User: The target is S-adenosylmethionine decarboxylase proenzyme from a Nitrospirota bacterium, possibly just one domain. Where does this 84-residue minibinder sit on it?

Target: MHALGRHLVLELNGCNPKLLNDVKRVEEIMVTAARIAKATIVGTHFHQFSPFGISGVVVIAESHVAVHTWPEHGYAAVDIFTCGETLTPEVAAQFLVEKFQARQPSLIELKRGLIPDSKPAKVASAKVTKVAKEVFAYGPPKELQVVS

Starting binder: MTPLEMVLERIEEMARRLKPGNSMEVEILGEDPKRGLFELHIIIYDENGYVLQSMKAWFNNVKPEDVDDVARKIEYKIRQFMVQ

Predicted structure:
Amino acid sequence: MHALGRHLVLELNGCNPKLLNDVKRVEEIMVTAARIAKATIVGTHFHQFSPFGISGVVVIAESHVAVHTWPEHGYAAVDIFTCGETLTPEVAAQFLVEKFQARQPSLIELKRGLIPDSKPAKVASAKVTKVAKEVFAYGPPKELQVVS
Amino acid sequence: MTPLEMVLERIEEMARRLKPGNSMEVEILGEDPKRGLFELHIIIYDENGYVLQSMKAWFNNVKPEDVDDVARKIEYKIRQFMVQ
């Protein structure tokens, strides 16, 4: 199986509401996340809604990083879409969890633009396996978890 | 039961509701039960073995009361491959 891109759907729950409603801070965080993922930034656009909430995008040469915040719920939805193998979107996701102070984050990654291989896999109708691997922690560092 | 084990039971139920010919593979990439932390790799195949969807799902701070919400998030991403 070959995929043209990776789409990380990041759910940021339990965030600091003040951070989620500060458009300049949100833009700074999102731009920094793109930079540490080794993306080439093409442009940005961030809009603050009334009475609260922000929608924004960092356009990168390889695709985009987008955010929408609901300060009233302490929630932000982030999309990280990347193409190419040199990008590290996992690092951006970890940074965003930390900087938005998400107490209950979750992440789903989808392969996008699937290109069939010449040899398809055959599997039973349902199969669960356990593989011992390093667990990636996308939660905030303990010393940075508190928001005033 | 750990929250991961509870979620896996829900995923097995989802697998039984796949459309005829579709199949599912689930791999546990990692877990830390004390933090309610786990990562799953879920792959849906068609009847010919081509991949319909490949997704990794990572959750943190999952408690027993959160399992329904976690299962719904997973099911929403795969429901196009399931019977109604």
């Amino acid at each position: 199986m070959h995929a043209l891109g990776r789409h990380l759907v990041l759910e940021l729950n339990g965030c600091n509401p003040k951070l989620l409603n500060d458009v300049k801070r949100v833009e700074e965080i999102m731009v920094t996340a793109a930079r540490i993922a080794k993306a080439t930034i093409v442009g940005t656009h961030f809009h603050q809604f009334s009475p609260f909430g922000i929608s924004g995008v960092v356009v990168i040469a390889e695709s985009h990083v987008a955010v929408h915040t609901w300060p009233e719920h302490g929630y932000a939805a982030v999309d990280i879409f990347t193409c190419g193998e040199t990008l590290t979107p996992e690092v951006a996701a970890q940074f965003l969890v930390e900087k938005f102070q998400a107490r209950q984050p979750s992440l789903i990654e989808l392969k996008r633009g699937l290109i069939p291989d010449s040899k398809p896999a055959k599997v039973a109708s349902a199969k669960v396996t356990k593989v011992a691997k390093e667990v990636f922690a996308y939660g905030p560092p303990k010393e940075l978890q508190v928001v005033s | 039961m750990t929250p991961l084990e509870m979620v896996l039971e829900r995923i097995e139920e989802m697998a039984r509701r796949l459309k005829p010919g579709n199949s599912m593979e689930v791999e546990i990439l990692g877990e830390d039960p004390k933090r309610g932390l786990f990562e799953l790799h879920i792959i849906i195949y068609d009847e010919n073995g081509y991949v319909l969807q490949s997704m990794k799902a990572w959750f943190n701070n999952v408690k027993p009361e959160d399992v329904d919400d976690v299962a719904r998030k997973i099911e929403y991403k795969i429901r196009q491959f399931m019977v109604q």

Advisor: The binder's third strand pairs with the target strand running from Gln104 to Lys111, and its second helix lies alongside. Every structure and outcome here is computed, with no experimental confirmation.

User: Is changing serine 54 to phenylalanine better, worse or the same for binding?

Advisor: Far worse, by prediction. Ser54, in the third strand, rests against target Lys111 and shares a backbone hydrogen bond with it. With phenylalanine, the binder has no reliable placement, perhaps because the ring is too bulky here. The start remains the parent sequence, the best so far and the basis for the next design.

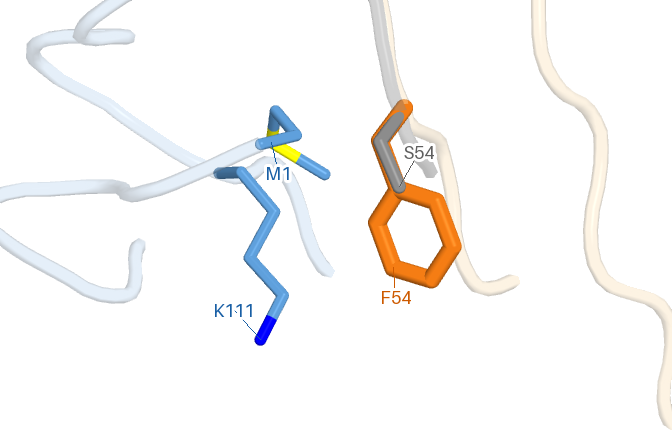
Serine 54 to phenylalanine, overlaid on the earlier pose, with the old side chain gray, the new one orange, and target Met1 and Lys111 blue. The close-ups each come from a single predicted structure, whose polar contacts are dashed; only those that persist from model to model count as bonds in the text.

User: Can I change glutamate 25 to histidine without losing binding?

Advisor: Yes, predicted binding holds steady. This first-strand glutamate only grazes target Val123 and Lys127, and histidine similarly brushes Lys127 and Thr129, so little seems at stake. The parent sequence keeps Glu25.

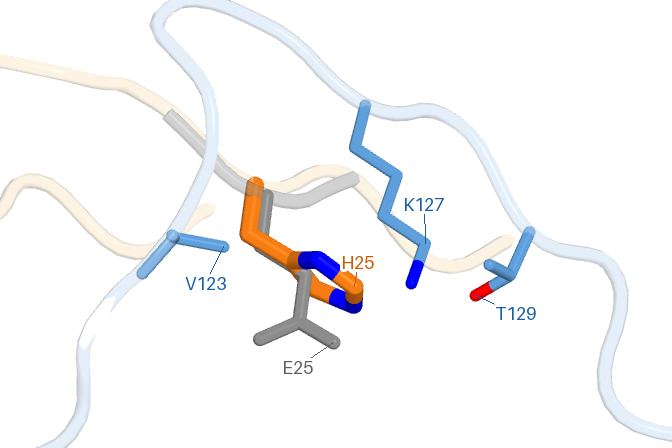
Glutamate 25 to histidine, with target Val123, Lys127 and Thr129.

User: Is lysine 56 to tyrosine an upgrade or a downgrade?

Advisor: Neither; it is a predicted sideways move. Tyrosine keeps this third-strand position's backbone hydrogen bond to target Glu109 and adds packing against Glu109, Lys111 and Ala137. Elsewhere, binder Leu29 bonds to target Val135, and binder Arg35 and Leu37 reach target Pro141. The contacts don't explain the lack of benefit. Lys56 stays.

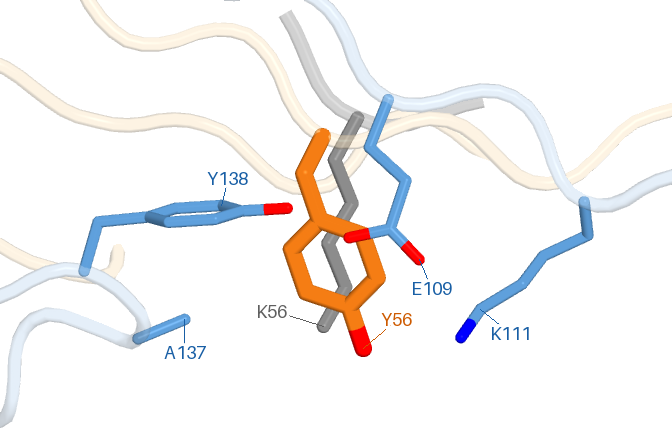
Lysine 56 to tyrosine, with target Glu109, Lys111, Ala137 and Tyr138.

User: Suppose I change phenylalanine 59 to valine. What happens to binding?

Advisor: It is predicted to weaken sharply. Phe59, in the third strand, lies against target Ser106, while the valine design finds no dependable docking. The smaller side chain may leave a gap at the interface or within the binder. Phe59 stays.

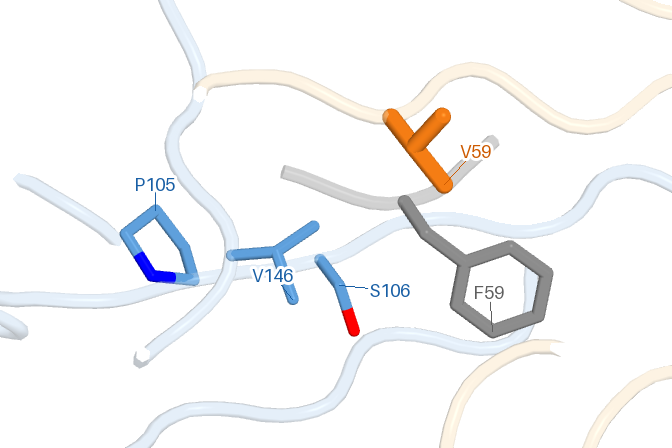
Phenylalanine 59 to valine, with target Pro105, Ser106 and Val146.

User: If alanine 57 to leucine is the only change, does binding remain the same?

Advisor: Yes, about the same in the prediction. Ala57, also in the third strand, skims target Leu107 and Ile108. Leucine settles against Ile108, and binder Ile28 gains contact with target Val128, without evident benefit. Ala57 stays.

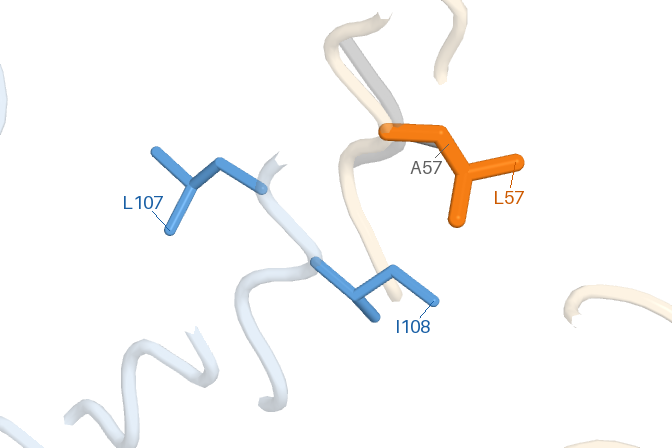
Alanine 57 to leucine, with target Leu107 and Ile108.

User: And with tryptophan 58 to threonine, is binding better, worse or the same?

Advisor: The computed result is far worse. Trp58 spreads from the third strand across target Pro105, Ser106, Leu107 and Tyr138, with a backbone hydrogen bond to Leu107. Threonine leaves the binder's position uncertain, plausibly because it cannot replace that broad aromatic surface. Trp58 stays.

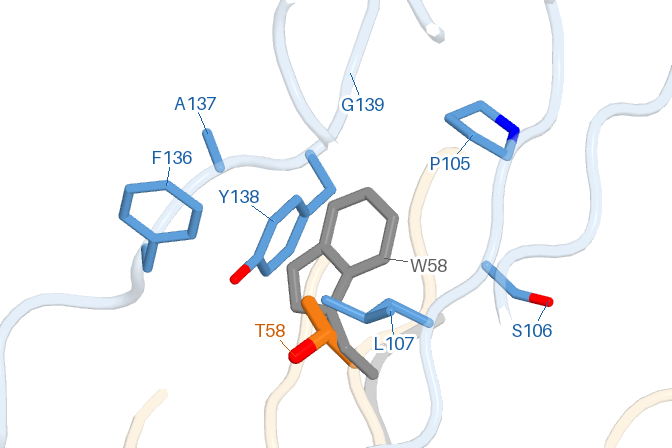
Tryptophan 58 to threonine, with target Pro105, Ser106, Leu107 and Phe136 through Gly139.

User: Can I order asparagine 60 to aspartate without worrying about binding?

Advisor: Yes, binding is expected to improve. Asn60, in the third strand, touches target Pro105. Aspartate keeps that contact and adds a backbone hydrogen bond to it, suggesting that the gain comes from longer strand pairing. This design becomes the parent sequence.

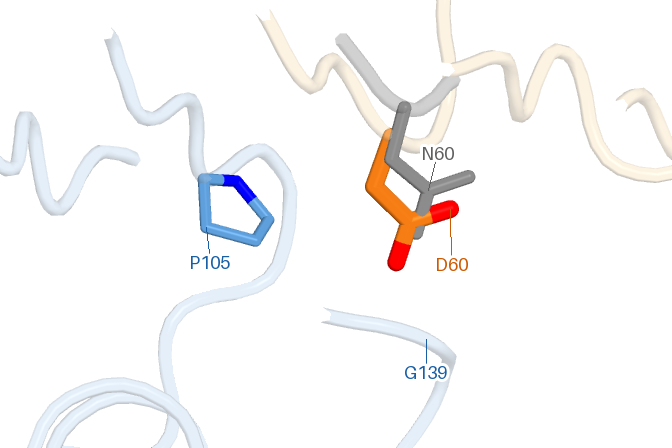
Asparagine 60 to aspartate, with target Pro105 and Gly139.

User: Is serine 54 to aspartate an upgrade or a downgrade?

Advisor: A predicted upgrade. Aspartate retains serine's packing and backbone bond with target Lys111, adds a salt bridge to it, and reaches target Met1. Binder Gln53 loses contact with target Leu110. A short acidic side chain probably suits the neighboring positive charge. Asp54 joins Asp60 in the parent sequence.

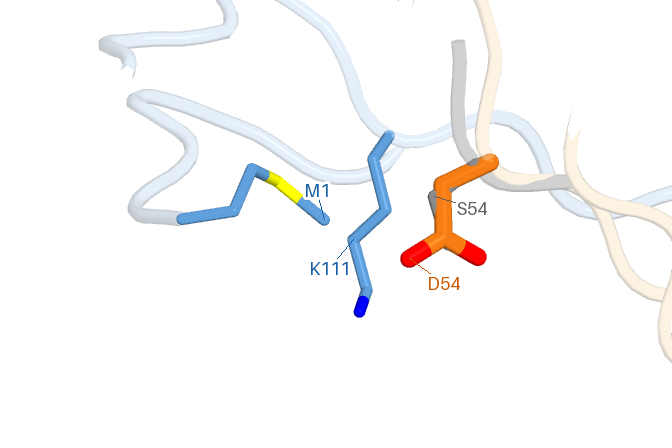
Serine 54 to aspartate, with target Met1 and Lys111.

User: After changing lysine 77 to tryptophan, does binding go down?

Advisor: No, modelled binding goes up. From the second helix, Lys77 meets only target Ile108, whereas tryptophan covers Val9, Ile108 and Leu110. Its large ring likely shields this hydrophobic patch from water. Trp77 is carried forward too.

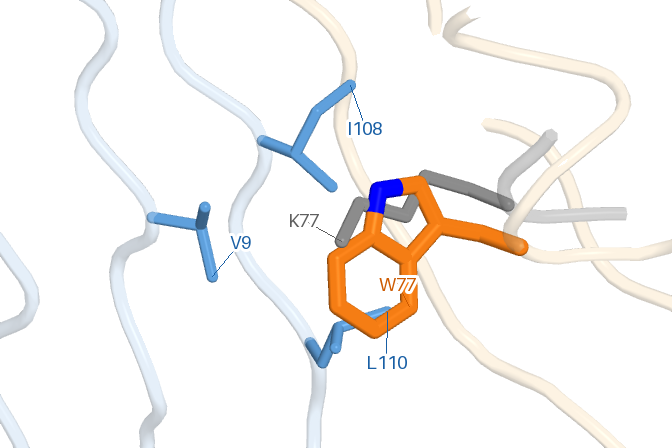
Lysine 77 to tryptophan, with target Val9, Ile108 and Leu110.

User: Suppose I introduce glutamate 27 to methionine. What happens?

Advisor: Little change is predicted. Although Glu27, in the first strand, touches target Val131 in the starting design, it has no lasting contact in the current parent sequence. Methionine makes none either, and Glu27 stays.

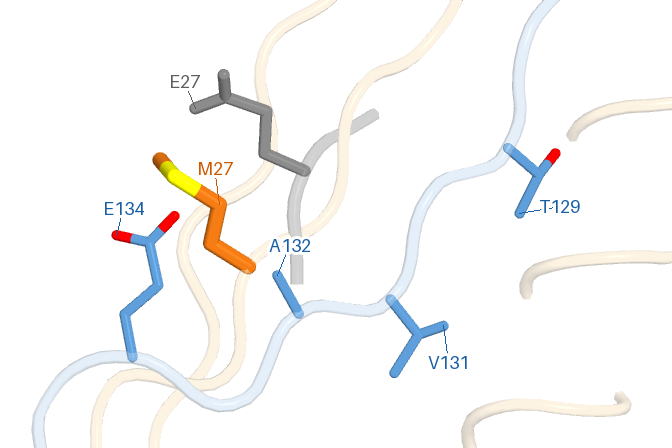
Glutamate 27 to methionine, with target Thr129, Val131, Ala132 and Glu134.

User: With phenylalanine 38 to isoleucine as the only difference, does binding remain the same?

Advisor: Yes, it is expected to stay roughly level. Neither side chain consistently reaches the target from this second-strand position, which may be why losing the ring is tolerated. Phe38 stays.

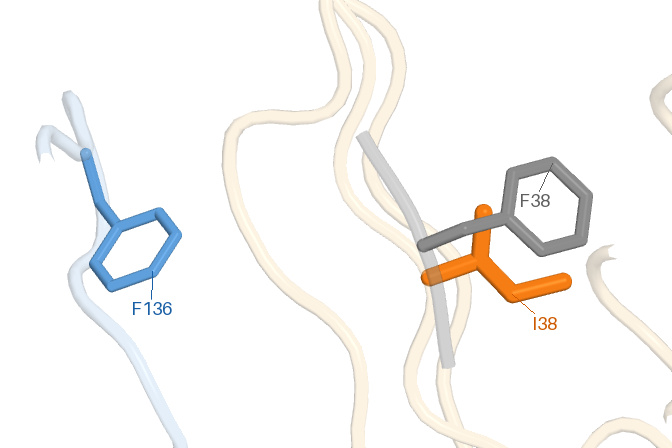
Phenylalanine 38 to isoleucine, with target Phe136.

User: Is aspartate 60 to glutamate better, worse or the same?

Advisor: About the same, as modelled. Both residues lean on target Pro105 and form the backbone bond with it, so the extra length appears unimportant. The parent sequence keeps Asp60.

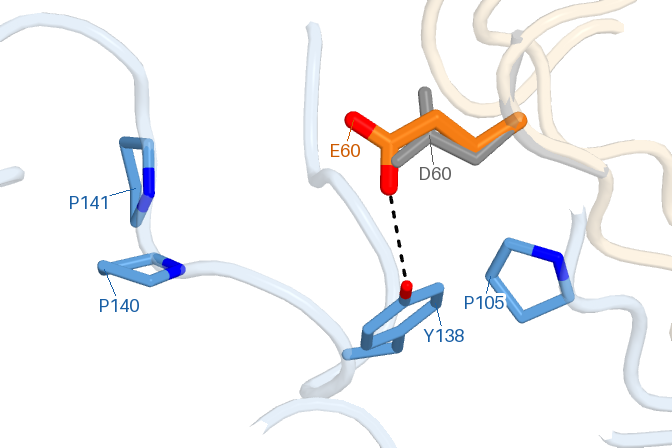
Aspartate 60 to glutamate, with target Pro105, Tyr138, Pro140 and Pro141.

User: Can I change leucine 29 to methionine without sacrificing binding?

Advisor: Yes, binding is predicted to hold. Leu29, in the first strand, has only a glancing contact with target Phe136, and methionine has no persistent partner. That contact seems dispensable, but Leu29 stays.

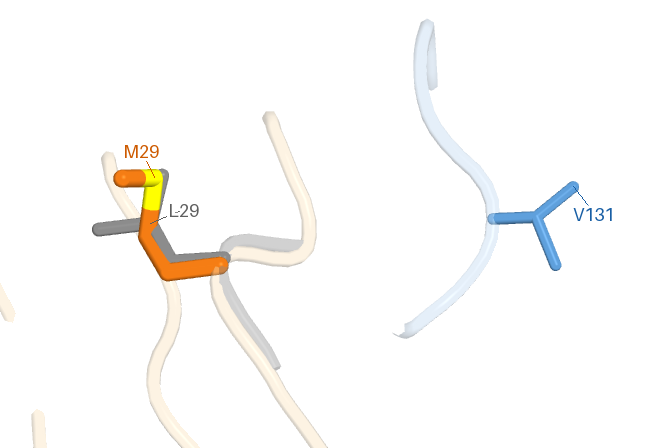
Leucine 29 to methionine, with target Val131.

User: Is aspartate 46 to glutamate an upgrade or a downgrade?

Advisor: Neither, according to the prediction. The change preserves the charge in a binder loop where neither residue steadily engages the target. Asp46 stays.

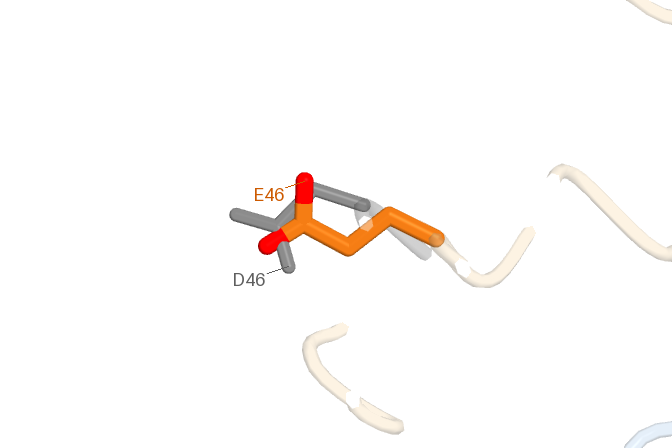
Aspartate 46 to glutamate, with no target residue near enough to draw.

User: Does binding drop after changing aspartate 54 to glycine?

Advisor: Yes, predicted binding falls steeply. The backbone bond to target Lys111 survives, but packing against Met1 and Lys111 disappears. The binder shifts, and its Ala57 now meets target Ile108. Glycine has no side chain to make the lost contacts, and its flexibility may also loosen the strand. Asp54 stays.

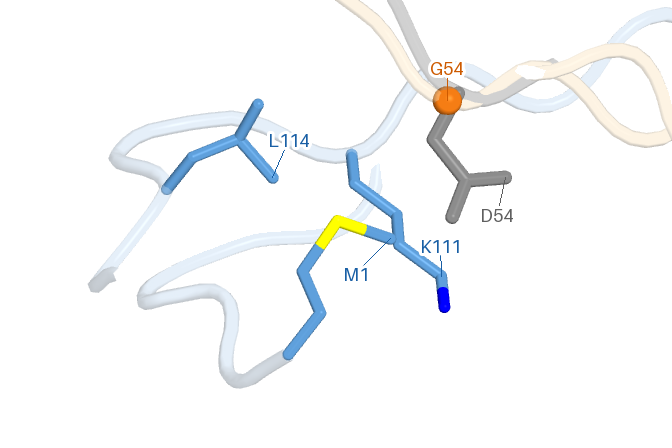
Aspartate 54 to glycine, with target Met1, Lys111 and Leu114.

User: Suppose the change is aspartate 60 to alanine. What happens to binding?

Advisor: The prediction shows little difference. Alanine keeps the packing and backbone bond with target Pro105 and also touches Pro141. Binder Glu39 gains a hydrogen bond and packing with target Ala137, and binder Tyr45 meets target Val123. Aspartate, glutamate and alanine all show the backbone bond missing with asparagine, so that bond probably matters more than charge. Asp60 stays.

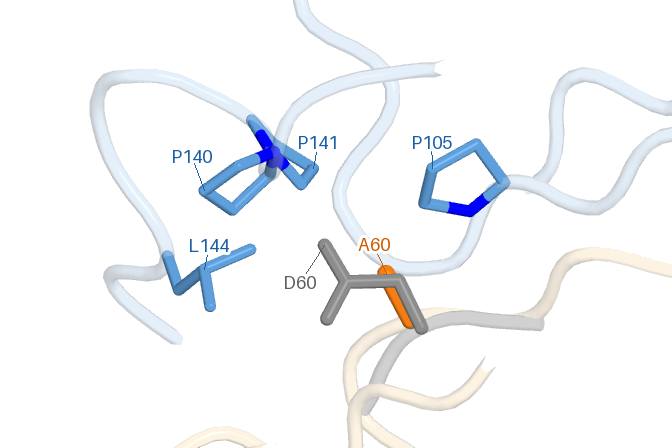
Aspartate 60 to alanine, with target Pro105, Pro140, Pro141 and Leu144.

User: Which design is best overall?

Advisor: The one combining asparagine 60 to aspartate, serine 54 to aspartate and lysine 77 to tryptophan. It is predicted to bind far better than the start, with a confidently modelled interface.

Its sequence: MTPLEMVLERIEEMARRLKPGNSMEVEILGEDPKRGLFELHIIIYDENGYVLQDMKAWFDNVKPEDVDDVARKIEYWIRQFMVQ

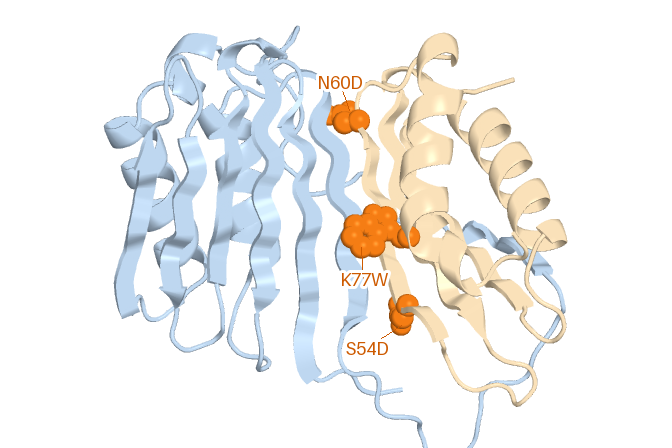
The whole final complex, with the target pale blue, the binder pale orange and the side chains that differ from the start as orange spheres.

User: What does this target want from a binder?

Advisor: The predictions favor a well-paired strand, with backbone hydrogen bonds from binder positions 54, 56, 58 and 60 to target Lys111, Glu109, Leu107 and Pro105, respectively. At one end, binder Gly49, Tyr50 and Val51 hold the target's loops. At the other, binder Asn61 and Asp66 bond to target Gln104.

Among side chains, they favor a short acidic residue at 54 beside target Met1 and Lys111, though its salt bridge does not persist in the final model. They also favor aromatics at 58 and 59, and tryptophan at 77 over target Val9, Ile108 and Leu110. Position 60 accepts aspartate, glutamate or alanine about equally.

They argue against phenylalanine or glycine at 54, threonine at 58 and valine at 59. Larger side chains at 56 and 57 add contacts without improving predicted binding, and the changes at binder positions with little target contact make no appreciable difference.